Mutating a nanobody against a bacterial GNAT family N-acetyltransferase

The target is a bacterial GNAT family N-acetyltransferase: MREGPPQEEQAAADAPALETRVDQRLCYSLSFFARGELVGRAQLHFHDQRTVDIVDLFVVPERRGRGLGKAILRHCLTVARTLGARVVTAHTAPANRPAYRLFLSLGFRPCQEEHHLELDLDRI

The starting binder is a nanobody, numbered sequentially rather than by an antibody scheme: QVQLQESGGGLVQAGGSLRLSCVASGRITSDTPMVWFRQAPGKERKFVAAILGTLLIYAESVKGRFTISRDNAKNTVHLQMNSLKPEDTAVYYCHSFLDGEPDDYWGKGTQVTVSS

Predicted starting complex, target first:
């Protein structure tokens, strides 16, 4: 009987033993240009072949205005659909009015939580 | 509406090449997405490559081996497949959609078989 390992493991069990599993998912980084200048960015994070999350949607502050954010989001949706997505999600608080209204304007709807927005591409 | 027809599939030995074509008709412009998917037996249909205006997108498994191109004068998209491997064996489907519309358009597919 090895005396140290069982007692040391119990004595070190103030924190539970952890099992780590690592999954990798496809991520696409999108950069949007108008007349050669960067005007926005976004990322597409695929949870599976059909479900993609739009993350870090960004429009440069000096270019925020009528239609650019919507055009960028529309391009994100076209790329997602091209890649095989059918459900697109995004997360933003309703207090972030410009972003929230932008997503709603393209048919996103709150789902399980107010900040969780979802668009079914089969119903656009 | 859009109609899509694939051609160019066949049997090829590993390391060989094939060129697929997809002829499109209907409400197609040079900005309409043209996409290749493939489906191996018993598996889900998977993205291969797309052309979206000037943007070219490739699945990681085919990058450097496959090249997508578009001939706007003939409304045709090509997939040049080089250095083919047995795992490339699948039915290859041409796919498109019109922006803002829910309908997806698919060809009937063309079989590619890569033998060892």
């Amino acid at each position: 009987m090895r005396e140290g390992p069982p007692q040391e493991e119990q004595a070190a069990a103030d924190a539970p033993a952890l099992e780590t599993r690592v999954d990798q998912r496809l991520c696409y980084s999108l950069s949007f240009f108008a007349r050669g200048e960067l005007v926005g960015r976004a990322q597409l994070h695929f949870h599976d072949q059909r479900t993609v999350d739009i993350v870090d949607l960004f429009v440069v502050p000096e270019r925020r205005g009528r239609g650019l954010g919507k055009a960028i989001l529309r391009h994100c949706l076209t790329v997602a659909r091209t890649l095989g997505a059918r459900v697109v999600t995004a997360h933003t608080a309703p207090a972030n009015r410009p972003a929230y209204r932008l997503f709603l304007s393209l048919g996103f709807r709150p789902c399980q939580e107010e900040h969780h927005l979802e668009l079914d591409l089969d119903r656009i | 509406q859009v109609q899509l027809q694939e051609s160019g599939g066949g049997l090829v030995q590993a390391g060989g090449s094939l060129r697929l074509s997809c002829v499109a008709s209907g409400r197609i412009t040079s900005d309409t997405p043209m996409v290749w998917f493939r489906q191996a037996p018993g598996k889900e249909r998977k993205f291969v490559a797309a052309i979206l205006g000037t943007l070219l997108i490739y699945a990681e498994s085919v990058k450097g081996r496959f090249t997508i191109s578009r001939d706007n004068a003939k409304n045709t998209v090509h997939l040049q497949m080089n250095s083919l491997k047995p795992e490339d064996t699948a039915v290859y489907y041409c796919h498109s959609f019109l922006d803002g519309e829910p309908d997806d358009y698919w060809g009937k597919g063309t079989q590619v078989t890569v033998s060892s």

Every structure and outcome here comes from comparing computed predictions, and none is measured.

Round 1 makes M34L, L52I and D103P in the binder, and predicted binding goes up. In CDR2, L52 rests against the target's T78, whereas I52, which branches closer to the backbone, meets T82 one helical turn along. In CDR3, P103 gives up a backbone hydrogen bond to target R81, but binder D104 no longer sits near the like charge of target D122, which may relieve some repulsion. Position 34 in CDR1 has no steady target contact before or after. The mutations share the credit, and all three enter the template, the best design so far.

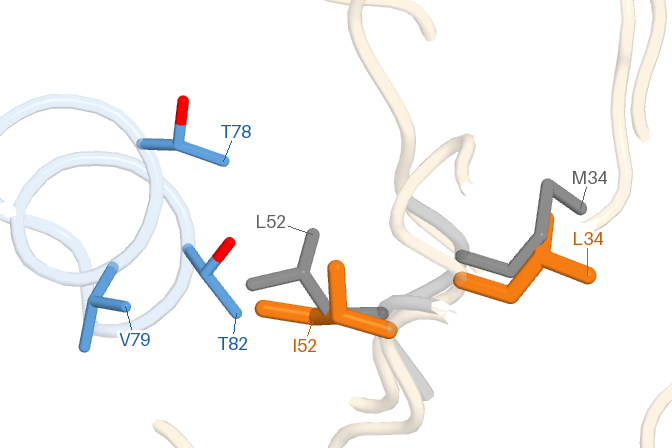
L52I and M34L are shown with target T78, V79 and T82, with old side chains gray, new ones orange and target residues blue. These views use one predicted model apiece and draw its polar contacts as dashes; some don't hold up in repeat predictions, and the text doesn't count them.

In round 2 the binder is altered by D31N and D99E, and its modelled grip tightens. In CDR3, D99 touches and hydrogen-bonds to target T78. E99, one methylene longer, lies against target R74 instead, plausibly a good neighbor for an acid, although no salt bridge appears. Neither residue at CDR1 position 31 contacts the target steadily, but an indirect contribution remains possible. Both mutations join the template.

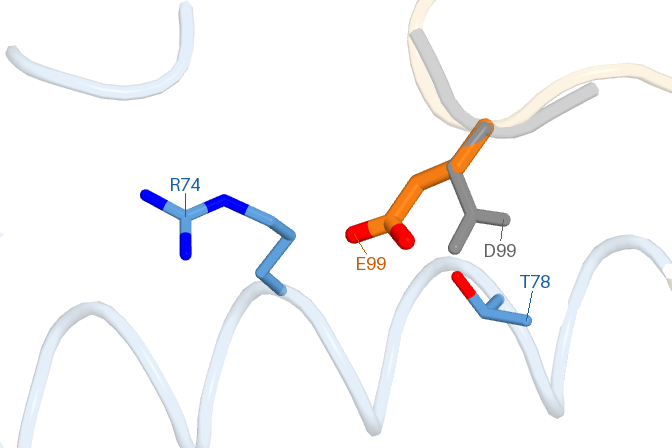
D99E is shown with target R74 and T78.

Round 3 tries P33F and F97V, and computed affinity sinks far below the template's. Binder P33 in CDR1 only grazes target T78 and T82, while F97 in CDR3 spreads its ring across T78, R81 and T82. The variant cannot be placed reliably on the target. Valine may cover too little of that helix, or the new ring at 33 may crowd it. Neither mutation is kept.

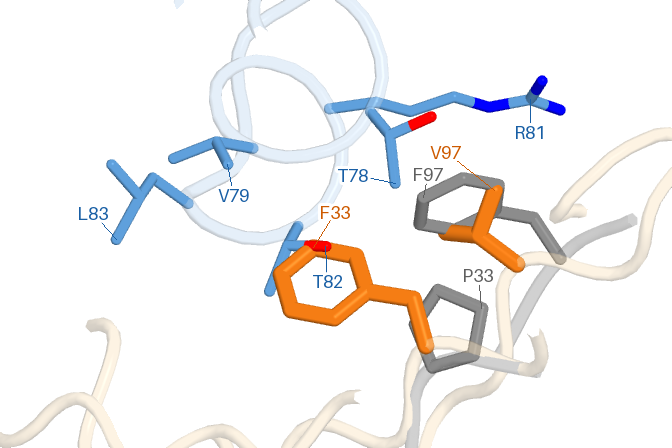
F97V and P33F are laid onto the template's pose near target T78, R81 and T82.

Round 4 brings E99Q and P103L, and predicted binding strength seems lower than the template's. Q99 has glutamate's length without its charge, and leaves target R74 for T78. L103 skims target R81 much as proline does, but the binder's adjacent P102 loses contact with target I124. The missing charge or a less constrained loop could account for the drop. The template stands.

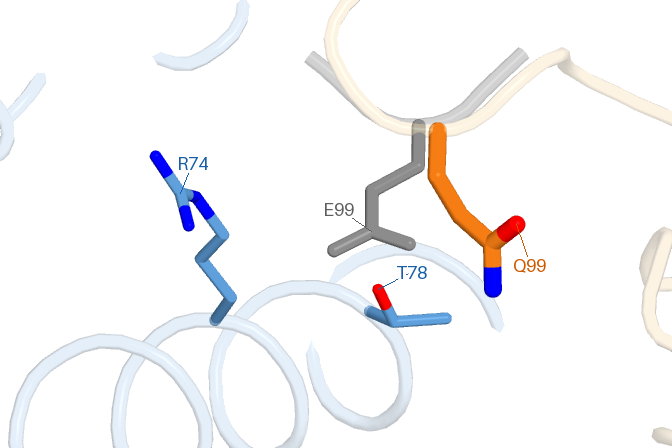
E99Q is shown with target R74 and T78.

With I52L and E99D in round 5, predicted binding goes down sharply. Both mutations restore starting residues, replacing the isoleucine on target T82 and the glutamate on target R74, and no dependable pose emerges. This suggests that at least one of I52 and E99 matters to the earlier gains, and shows how much apparently conservative swaps can change a prediction. The template keeps both residues.

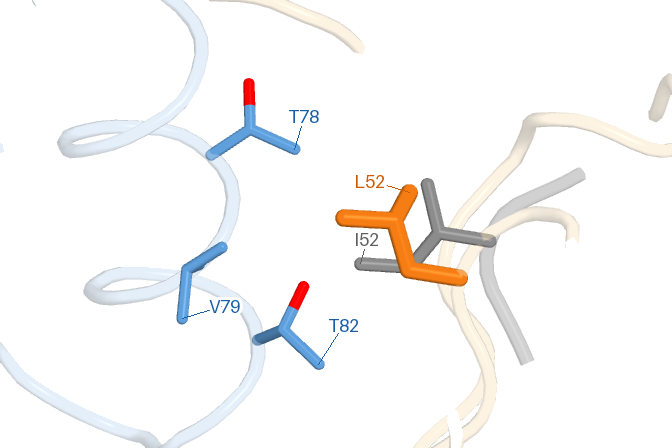
I52L is shown with target T78, V79 and T82.

Round 6 alters the binder by F97L, P103Y and D104E, and its expected grip loosens greatly. In the template, F97 covers the target helix, P103 brushes target R81, and D104 forms salt bridges with target R81 and R86. The variant's placement is uncertain, so its contacts cannot be read. Losing the ring, adding bulk at 103 or lengthening a well-positioned acid could each contribute, and all three mutations are dropped.

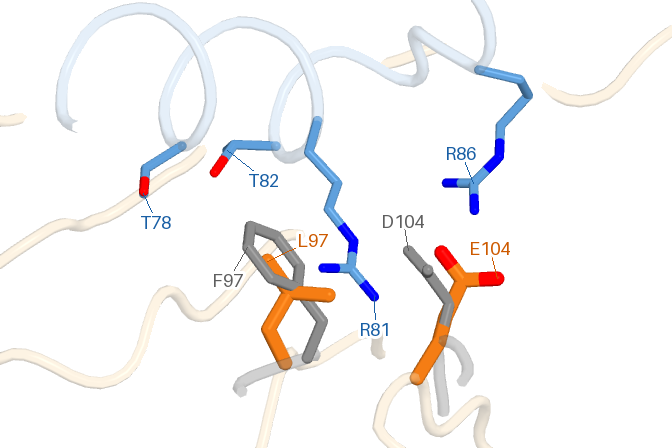
D104E and F97L are laid onto the template's pose near target T78, R81, T82 and R86.

In round 7, the I57W, P102R and D104A variant's predicted affinity falls far below the template's. Binder I57 in CDR2 lightly touches target Y28, V79 and L83, and P102 sits against target I124. No convincing complex is found for the variant. Alanine cannot make the salt bridges of D104, and R102 adds positive charge to a loop facing arginines, so electrostatics is a plausible cause, as is tryptophan's bulk. The template is unchanged.

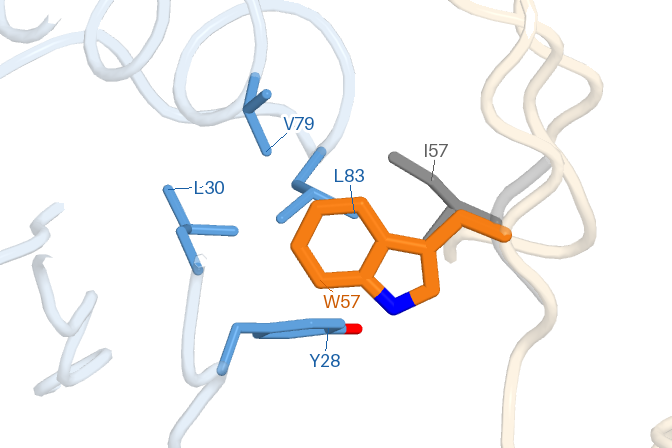
I57W is laid onto the template's pose near target Y28, L30, V79 and L83.

For round 8's F97H, E99Y and D104E variant, modelled binding strength seems far lower than the template's. H97 lies on target T78 and R81 and hydrogen-bonds to R81 and T82, while Y99 reaches target R74 and L77. Binder P33, I52 and I57 gain packing on target T78, V79 and Y28, respectively. However, E104 bridges to target R81 without R86, and binder F37 and P102 lose target G84 and I124. The new contacts apparently fail to repay these losses, and the variant is set aside.

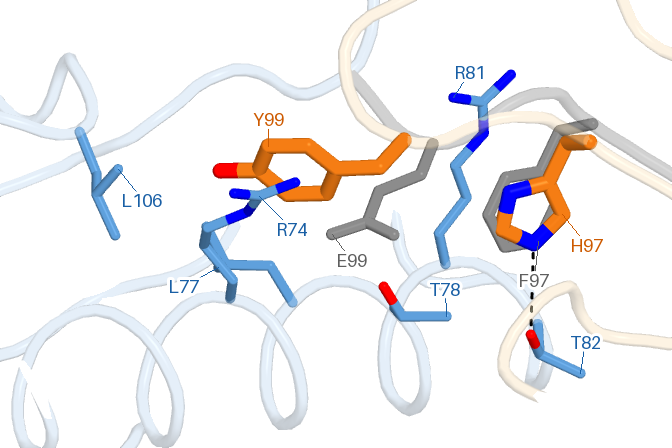
F97H and E99Y are shown with target R74, L77, T78, R81 and T82.

Round 9 makes I52Q, E99F and G100I, and computed binding drops steeply. The template sets I52 against target T82 and E99 against R74, with G100 just skirting target R81 and I124. The variant has no trustworthy pose to explain the result. It makes a nonpolar contact polar, removes an acid and restricts a flexible backbone position, any of which might be costly. Nothing carries forward.

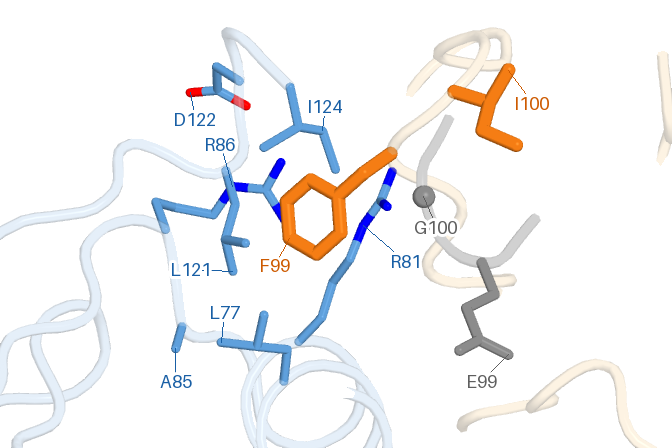
E99F and G100I are laid onto the template's pose near target L77, R81 and I124.

In round 10 the binder receives V35L, E99D and D104H, and its predicted hold becomes much looser. It also settles into a different pose. Binder position 35 in CDR1 moves from target T82 to T78 and R81, and D99 forms a salt bridge with target R74. H104, however, only grazes target R123, and the bridges to R81 and R86 are gone. A new salt bridge does not guarantee improvement when the surrounding interface shifts. The template stays.

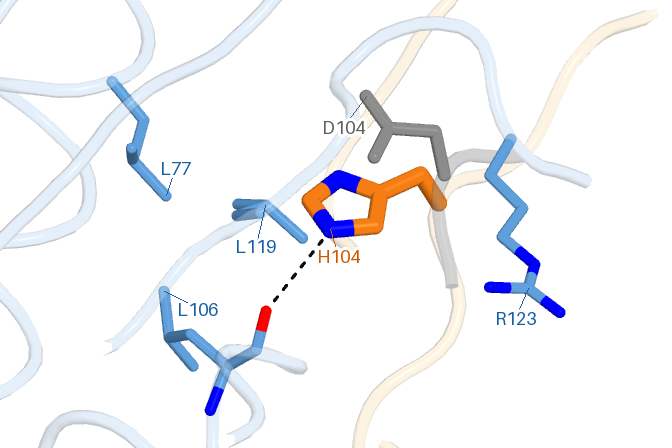
D104H is shown near target L77, L106, L119 and R123, with the old binder laid onto the new pose.

Round 11 tries F97Y and L98E, and expected affinity sinks far below the template's. Y97 still lies against target R81 and T82 and adds hydrogen bonds to T82 and the T78 backbone, but no longer packs against T78. E98 makes a backbone hydrogen bond with target R81, which L98 hardly reaches, while binder P102 loses target I124. The contacts do not readily explain so large a fall, though stripping water from the new polar groups may cost more than their bonds return. Both mutations are discarded.

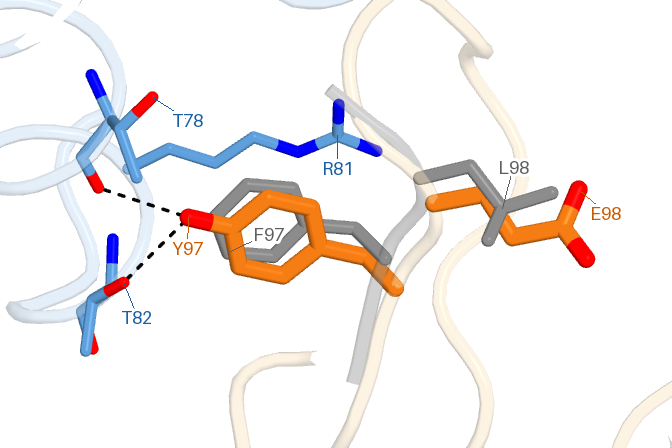
F97Y and L98E are shown with target T78, R81 and T82.

With L98S, G100S and E101N in round 12, computed binding strength seems much lower than the template's. Binder L98 and G100 have only glancing contacts, and E101 makes a backbone hydrogen bond with target R81, yet the variant cannot be positioned with confidence. This stretch may matter mainly by shaping CDR3, so that neighboring side chains reach their partners. The template's loop is retained.

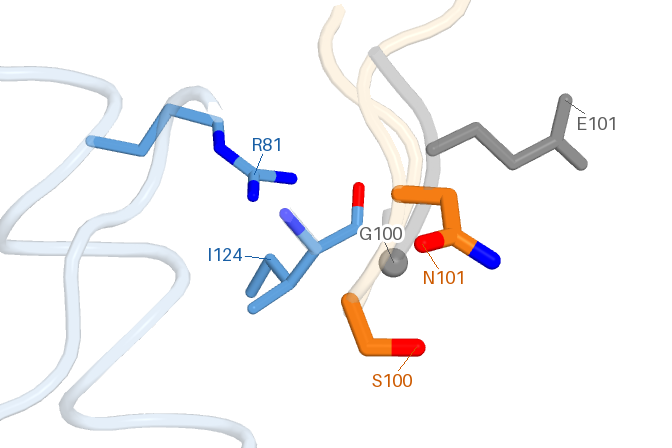
E101N and G100S are shown with target R81 and I124.

Round 13 introduces L55Y, H95N and E99Q, and predicted binding goes far down. In the template, L55 in CDR2 brushes target V79, and H95 in CDR3 brushes R81 and T82. No reliable pose shows what replaces these contacts or that of E99 with target R74. E99Q also appears in round 4's milder loss, hinting that the mutations at 55 or 95 add harm. None is adopted.

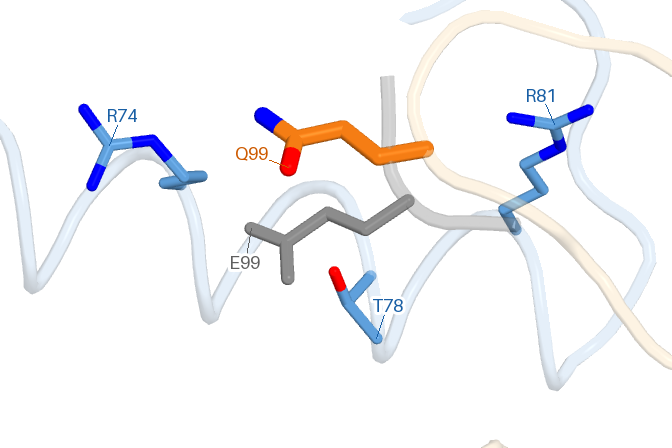
E99Q is laid onto the template's pose near target R74, T78 and R81.

Round 14 alters the binder by I57V and E101D, and its modelled grip is greatly loosened. Each side chain loses just one carbon, at a light contact with target Y28, V79 and L83 and at the backbone hydrogen bond with R81, respectively. The variant's pose is unresolved, and the old contacts do not explain the size of the loss. The template remains as it is.

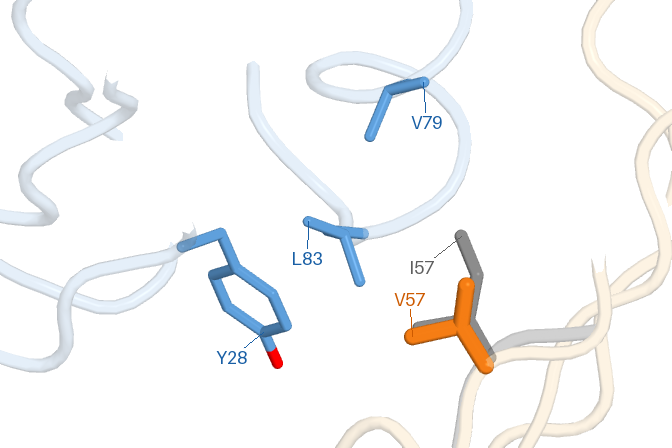
I57V is laid onto the template's pose near target Y28, V79 and L83.

In round 15, the F97H and D104I variant's predicted affinity drops far below the template's. Histidine offers a smaller, more polar ring to the target helix, and isoleucine cannot pair with the charges of target R81 and R86. No credible pose results, perhaps because two of the binder's holds on R81 change at once. The variant is not kept.

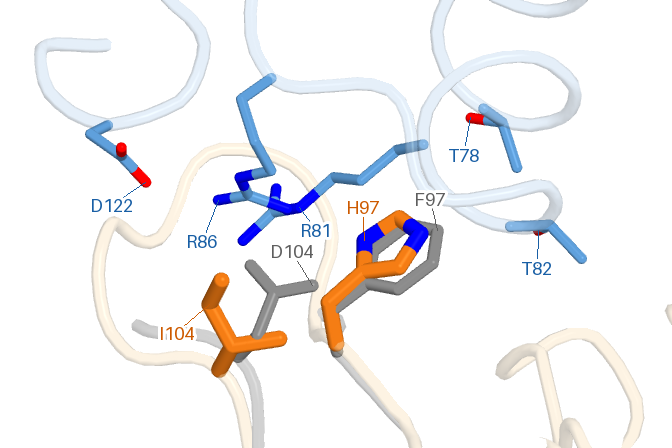
F97H and D104I are laid onto the template's pose near target T78, R81, T82 and R86.

For round 16's I52M, F97I and G100Y variant, expected binding strength seems far lower than the template's. Binder I52 and F97 both press on target T82, and flexible methionine and nonaromatic isoleucine may reproduce that fit poorly. Tyrosine also adds bulk where glycine passes target R81 and I124. Without a dependable pose these remain guesses, and the template is retained.

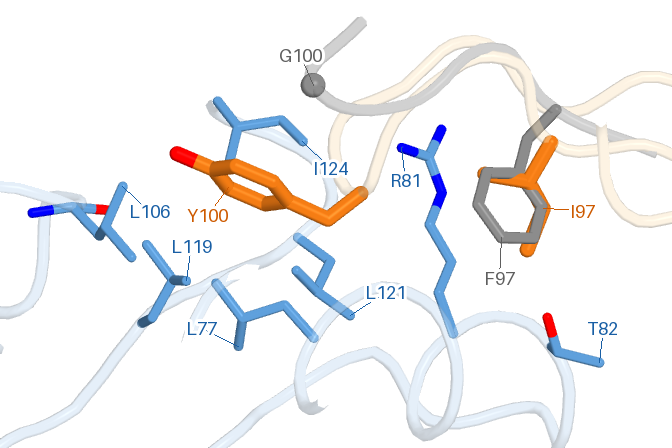
G100Y and F97I are laid onto the template's pose near target R81, T82 and I124.

The best design is the template from round 2, which carries D31N, M34L, L52I, D99E and D103P and is predicted to bind far better than the start: QVQLQESGGGLVQAGGSLRLSCVASGRITSNTPLVWFRQAPGKERKFVAAIIGTLLIYAESVKGRFTISRDNAKNTVHLQMNSLKPEDTAVYYCHSFLEGEPPDYWGKGTQVTVSS

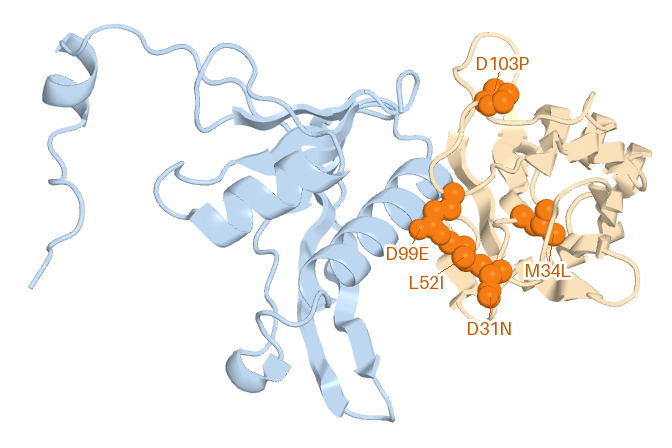
The whole final complex is shown with the target pale blue, the binder pale orange and side chains that differ from the start as orange spheres.

The predictions favor a binder that covers the target's helical patch at T78, R81, T82 and L83 with closely fitting nonpolar side chains. Binder F97 lies at the center, V35 and I52 meet target T82, and framework F37 and F47 extend the cover over target T82 to G84. At the edges, binder K46 rests on target Q49 and binder P102 on target I124. For the target's arginines, the predictions favor acids of particular lengths: glutamate at binder position 99 beside R74, and aspartate at 104 bridging R81 and R86. Binder E101 adds a backbone hydrogen bond with R81.

Because every round changes several residues, no single preference is isolated. Still, every variant that replaces binder F97, D104, I52, E99, G100 or E101 has weaker predicted binding. The predictions therefore favor keeping phenylalanine at 97, isoleucine at 52, the acids and the CDR3 glycine, and avoiding aliphatic or polar substitutes at 97, even when the polar ones offer extra hydrogen bonds.